The surface in question has two characters. One side is a helix face, mostly greasy, with an acidic residue in its midst. Beside it runs a strand that offers both its backbone and acidic side chains, with loops at either end. It belongs to a bacterial polymerase beta nucleotidyltransferase domain-containing protein, and the binder is a nanobody.

Target sequence: MNPANAHIDNQLRQVLERHPLIRLAILFGSVAKGTAGFESDLDLAVGAARPLTVQQMMALIEDLVEMSGRPIDLIDLSTVGEPLLGQIIAHGRRIIGSDTDYVNVVLKHIYNEADFVPLQKRILKERREAWIGK

Starting nanobody sequence: QVQLQESGGGLVQAGGSLRLSCAASGTSDRIENMGWYRQAPGKERELVAGIDDDGSAKYADSVKGRFTISRDNAKNTVYLQMNSLKPEDTAVYYCAVIALSPETGTRVRAYWGQGTQVTVSS

Predicted complex (target, then binder):
């Protein structure tokens, strides 16, 4: 266990306790990897049951600024697209959130990457039906 | 990416005045909040004053009545007029900007300037 990771993770959990609508938070980027310099961004992705309002995002980012003194990159998981969502999943560390909430975000990523598979399946289904019926 | 250009710091006698400026450039992001924080030696960085895009301002209790924050939205520039300066106002003053991505609600970023020294002698 990296002691520096335990410290930032605990600080983030304390901030997130003041924002109870947030169910899932994933730290990513150089701070999560342990490669951050002194001026590196704090990169955090967060999710709630519904898309967060601007006011909710602003309240959280102000607390994160006060806690860390770093530049902040704060992302709403419910509205984030690819390829950033994939990078968050691949390289991020979950700070809070149930396994169910996390898996739902992973499934969103998998479905995004598989958007072309339904077309491929429909083409194969149509070829099969033509072959069998005649 | 936002670039912040700060100016206006320096050395001043107690009771004097300074005006800080910070211009934000290099972004199509919507600049939502702008403000000033300060950090004295051995202390944590603290909010001094903030202002939103409609001009609503907030101040730390220690500076109310002495400092005035203002904003020119056409220039994306925030100003801090500091009057009746005290030695305890001595600190590095940092411009801070909060910006929304063009996709509203997807991404919010906070940026810092490099800081400008304000020194108030007795």

Residues are numbered straight along each chain. On the target, V54, M57, M58, I61 and V65 form the greasy helix face, with E62 among them. The strand runs from I72 to D76 and includes D73. The nanobody lays its third loop, CDR3, along that strand, while CDR1 and CDR2 face the helix.

Every structure and every change in binding here is a computer model's estimate, with no laboratory measurement behind it, so whether any design truly binds is unknown. "The parent" always means the best design so far.

## Variant 1: R107P and A110Y

In CDR3, R107 forms a salt bridge with target D73 and packs on I75. A110 packs on I61 and I72 and pairs backbone to backbone with I72. What happens when the mutations R107P and A110Y arrive together?

Prediction: the variant is predicted to bind far worse, and the parent stays. The model finds no reliable pose, so new contacts cannot be read. Proline cannot replace arginine's positive charge opposite D73, which is a likely cost; the share due to Y110 is unknown.

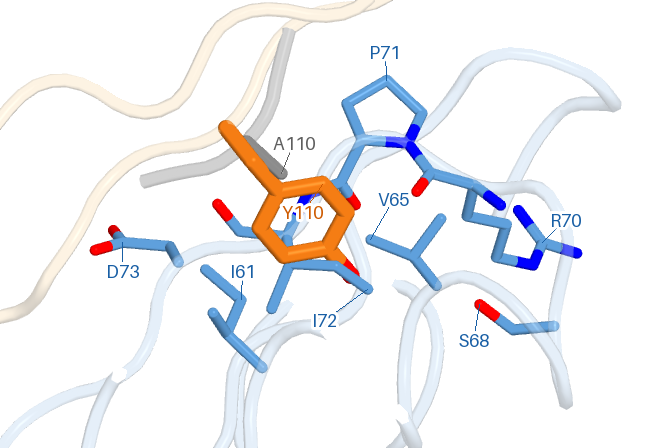
A110Y laid onto the parent's pose, near target I61, V65, I72 and D73, with the old side chain gray, the new one orange and target residues blue. Each close-up shows one of several predicted models, with close polar atoms joined by dashes; the discussion ignores those that don't recur across predictions.

## Variant 2: K58H and A110V

K58, in CDR2, makes a salt bridge with E62 on the helix. A110 is again the small residue against I61 and I72. Can histidine stand in for lysine while A110V adds a little bulk?

Prediction: this variant is predicted to bind far worse, so the parent is kept. Again no trustworthy pose emerges. Histidine is usually less positively charged than lysine, so a weaker attraction to E62 may contribute, but the pair cannot be separated.

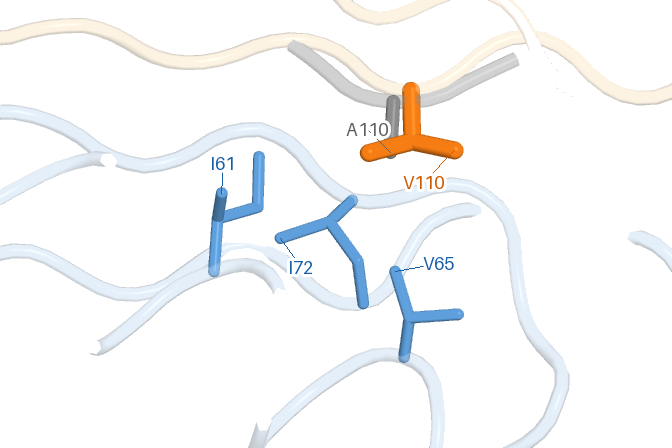
A110V laid onto the parent's pose, beside target I61, V65 and I72.

## Variant 3: R109Y

R109, in CDR3, packs on D73 and forms a salt bridge with it. Does an aromatic ring serve as well there?

Prediction: with this single mutation, the nanobody is predicted to bind far worse. The parent is unchanged. Y109 still packs on D73, but the salt bridge is gone. The probable reason is charge: tyrosine is neutral, and D73 is negative.

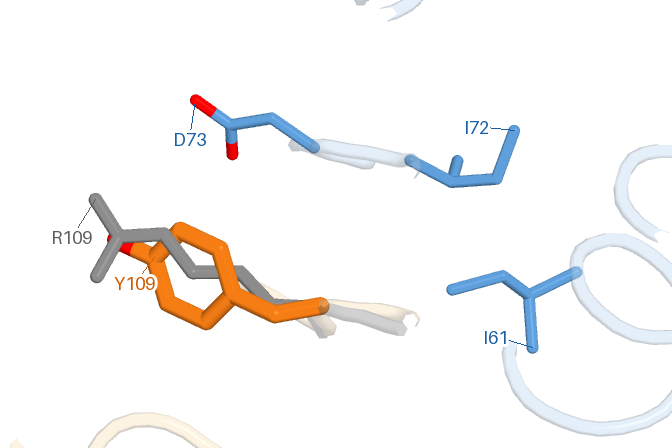
R109Y, with target I61, I72 and D73.

## Variant 4: E32Y

E32 sits in CDR1 and packs on M58 of the helix. If a broad aromatic side chain replaces it, does the greasy surface reward the change?

Prediction: the variant is predicted to bind about the same, and the parent remains in place. Y32 packs on both V54 and M58, and W112 gains a hydrogen bond to the backbone of G69. The contacts do not explain why these additions bring no benefit.

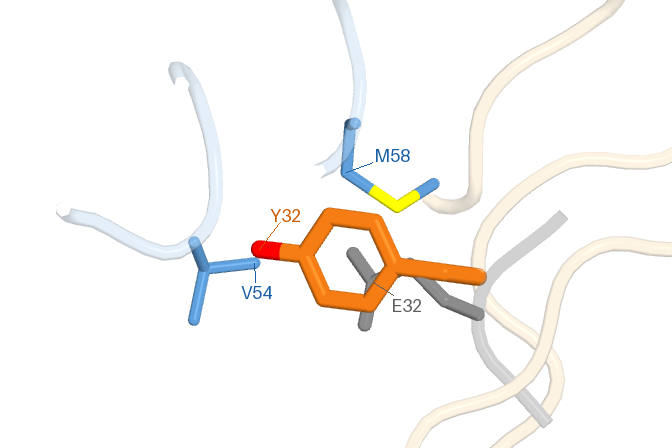
E32Y, with target V54 and M58.

## Variant 5: N33G and A110M

N33, in CDR1, packs on M58 and hydrogen-bonds to E62. A110 keeps its place against I61 and I72. What if N33G strips one side chain away while A110M lengthens the other?

Prediction: the pair is predicted to bind far worse, and the parent carries on. The model offers no dependable pose. Glycine has no side chain with which to reach E62, a plausible loss, though A110M may matter too.

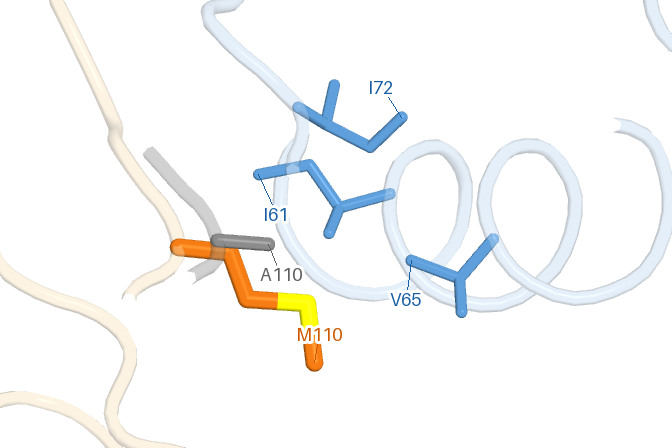
A110M, near target I61, V65 and I72.

## Variant 6: I98K and T106W

I98, in CDR3, packs on M58 and I61. T106 packs on T79 and pairs backbone to backbone with D76. Will this surface take a charge at the first position and a large ring at the second?

Prediction: the variant is predicted to bind far worse; the parent holds. No pose is clear enough to interpret. I98K puts a charged side chain where a greasy one met greasy residues, a likely mismatch, but T106W is not tested apart from it.

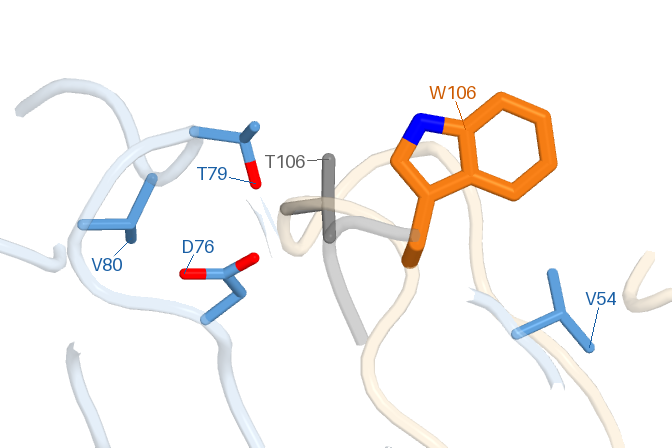
T106W laid onto the parent's pose, near target V54, D76, T79 and V80.

## Variant 7: T106K and R109Y

T106 still touches T79 and pairs with D76, and R109 still bridges to D73. Can a new lysine at 106 make up for removing the arginine at 109?

Prediction: together, these mutations are predicted to bind far worse, leaving the parent as it was. The pose is too uncertain to show what K106 does. R109Y alone has the same predicted result, so the lost charge opposite D73 probably contributes here as well.

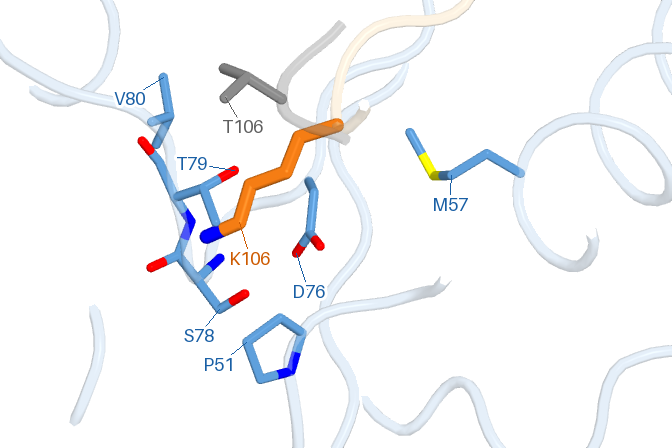
T106K laid onto the parent's pose, near target M57, D76, T79 and V80.

## Variant 8: V108L and A110F

V108, in CDR3, packs on M57 and I61 and pairs backbone to backbone with L74. A110 packs on I61 and I72 and pairs with I72. What if both side chains grow and stay greasy?

Prediction: the variant is predicted to bind better and becomes the new parent. L108 adds M58 to its contacts, F110 adds V65, and both backbone pairings survive. E32 also reaches V54, while N33 loses its bond to E62 and W112 loses its contacts with R70 and P71. Larger greasy side chains probably suit the helix face, though the two mutations share the credit.

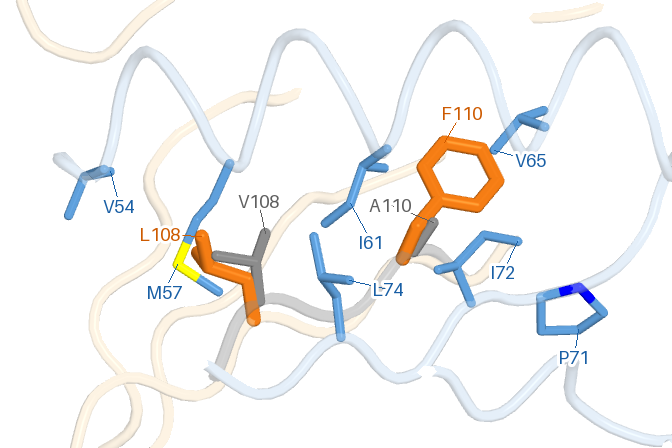
V108L and A110F, near target M57, M58, I61, V65, I72 and L74.

## Variant 9: G105E and F110L

In the new parent, G105 of CDR3 pairs backbone to backbone with T79, and F110 packs on I61, V65 and I72. Can the loop carry an acid at 105 and a leucine at 110?

Prediction: this variant is predicted to bind far worse, and the parent is retained. E105 has no steady contact with the target, whereas L110 keeps every contact F110 had. The lost pairing at T79 may be part of the cost, but the contacts do not settle how much either mutation matters.

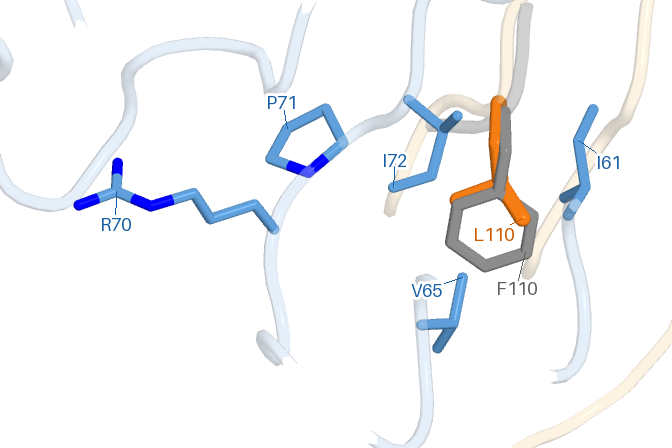
F110L, near target I61, V65, P71 and I72.

## Variant 10: R107S and F110Q

R107 bridges to D73 and packs on I75; F110 covers I61, V65 and I72. What if both become smaller, polar and uncharged?

Prediction: the variant is predicted to bind far worse, so the parent stands. No pose is firm enough to yield contacts. Serine lacks arginine's charge and glutamine lacks phenylalanine's greasy ring, so either loss could plausibly hurt.

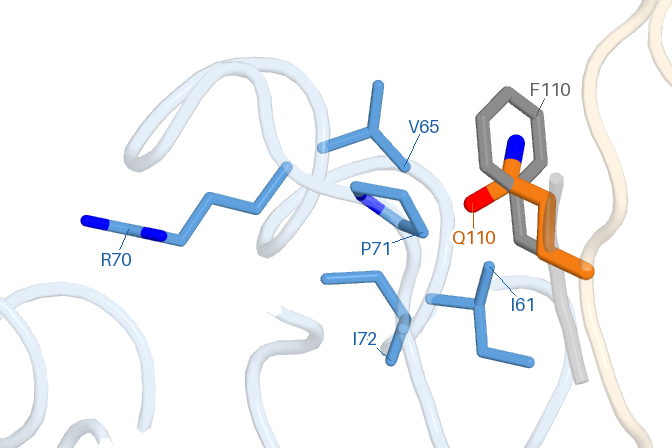
F110Q laid onto the parent's pose, near target I61, V65, P71 and I72.

## Variant 11: G105T and R109N

G105 pairs with the backbone of T79, and R109 holds D73 by charge and packing. Is a hydrogen bond from asparagine enough at 109 when threonine sits at 105?

Prediction: the variant is predicted to bind far worse, and the parent does not change. N109 packs on D73, hydrogen-bonds to it and also bonds to the backbone of I72. T105 makes only fleeting contact with V54 and M57. Asparagine brings no positive charge to D73, a likely weakness, but G105T clouds the comparison.

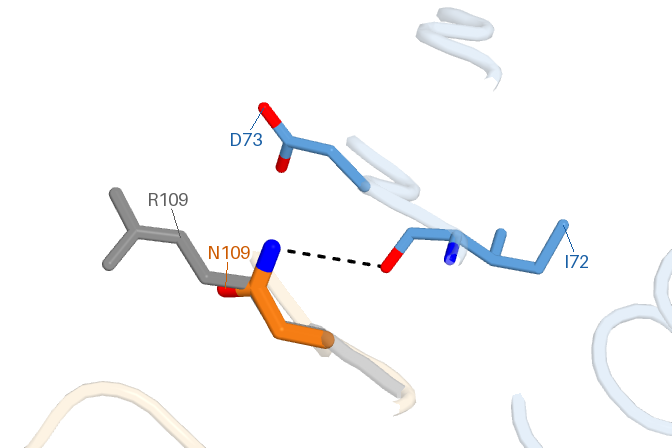
R109N, with target I72 and D73.

## Variant 12: R107L

R107 forms a salt bridge with D73 and packs on I75. With this position changed alone, is greasy packing sufficient?

Prediction: the variant is predicted to bind worse, and the parent is kept. L107 still packs on D73 and I75, so what disappears is the salt bridge. That points to charge as the likely reason.

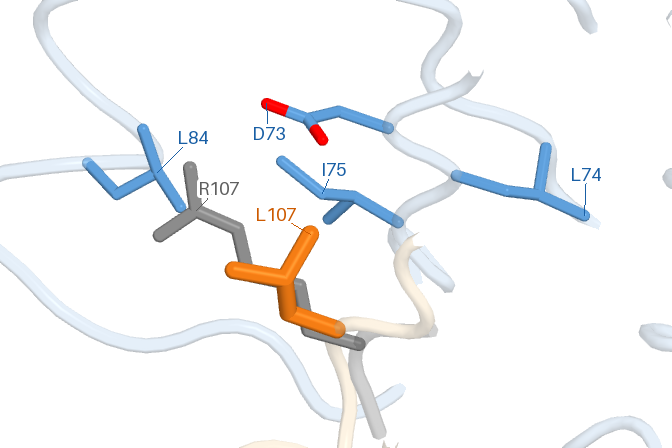
R107L, near target D73, L74, I75 and L84.

## Variant 13: E32D

E32 now packs on V54 and M58. Does it matter if the side chain keeps its charge but becomes shorter?

Prediction: this variant is predicted to bind worse, leaving the parent in place. D32 touches M58 but no longer V54. Nearby, T106 trades packing on M57 for packing on T79 and loses its backbone hydrogen bond to T79. The shorter reach is a plausible cause.

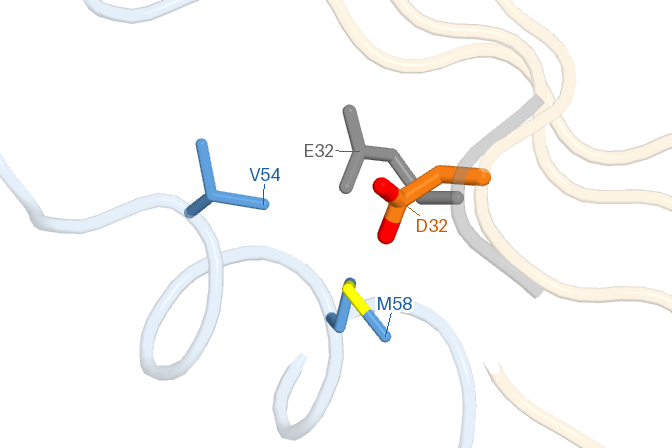
E32D, with target V54 and M58.

## Variant 14: N33Q

In the parent, N33 packs on M58 but no longer bonds to E62. What might a slightly longer side chain with the same amide group do?

Prediction: the variant is predicted to bind better and becomes the parent. Q33 makes a hydrogen bond to E62 in place of the packing on M58. The extra length probably helps a polar group reach that acid.

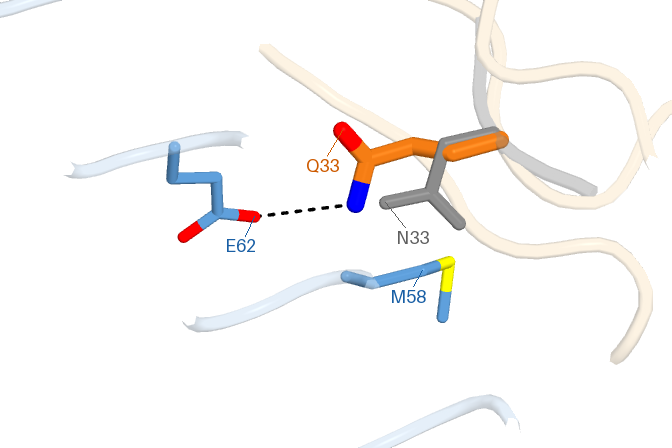
N33Q, with target M58 and E62.

## Variant 15: L108V and F110A

L108 packs on M57, M58 and I61, and F110 on I61, V65 and I72. With Q33 present, are the larger side chains still needed?

Prediction: the variant is predicted to bind far worse, and the parent stays. V108 loses M58 and A110 loses V65, though both backbone pairings remain. Less greasy coverage is the likely reason, shared between the two mutations.

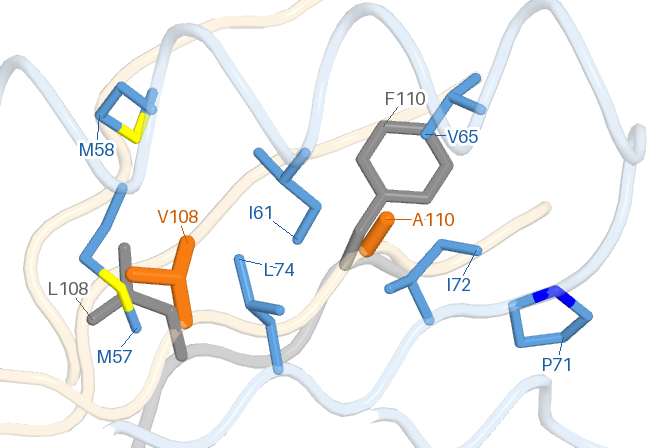
L108V and F110A, near target M57, M58, I61, V65, I72 and L74.

## Variant 16: A99L and G105P

A99, in CDR3, has no steady contact with the target, and G105 only grazes T79. What do a larger greasy residue and a proline bring to these two places?

Prediction: the variant is predicted to bind better and becomes the parent. P105 packs on I75, T79 and V80, while L99 still has no steady contact. L100 also gains packing on V54. The new greasy contacts at 105 are a plausible source of the gain, but A99L is not ruled out.

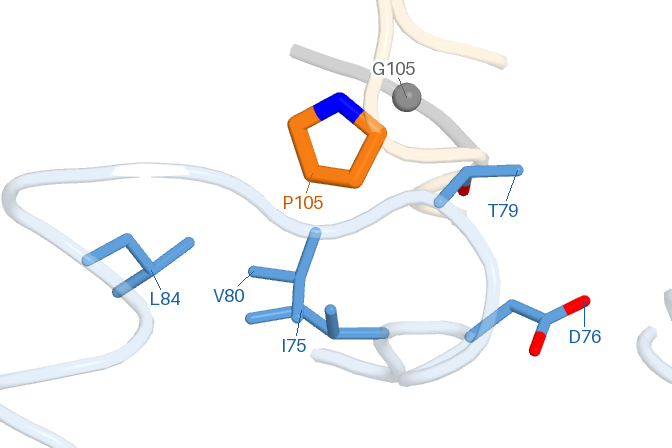
G105P, near target I75, D76, T79, V80 and L84.

## The final design

The last parent is the overall best, predicted to bind far better than the start. It carries N33Q, A99L, G105P, V108L and A110F.

Final nanobody sequence: QVQLQESGGGLVQAGGSLRLSCAASGTSDRIEQMGWYRQAPGKERELVAGIDDDGSAKYADSVKGRFTISRDNAKNTVYLQMNSLKPEDTAVYYCAVILLSPETPTRLRFYWGQGTQVTVSS

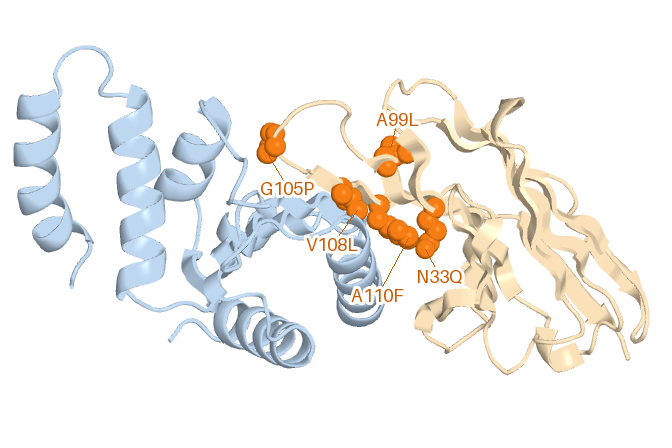
The whole final complex, with the target pale blue, the binder pale orange and the side chains that differ from the start as orange spheres.

## What this target wants

The predictions favor positive charge opposite D73. Arginine suits 109, where tyrosine alone is far worse, and 107, where leucine alone is worse. Lysine at 58 faces E62, but its only replacement came with a second mutation.

Against the helix, they favor greasy side chains at 98, 108 and 110. Leucine at 108 with phenylalanine at 110 is the supported pair; neither is proven alone. Other residues tried at 110 all fared far worse, always beside another mutation, so size alone is no guide.

At 33, a polar side chain long enough to reach E62 is favored. At 32, glutamate beats aspartate, and tyrosine offers no gain. Proline at 105 looks promising, though it was tested only with A99L, while glutamate and threonine there belonged to failing pairs. Threonine at 106 is best left alone, since lysine and tryptophan appeared only in much worse pairs.

Above all, avoid giving up the arginines' charge, or trimming the greasy pair at 108 and 110.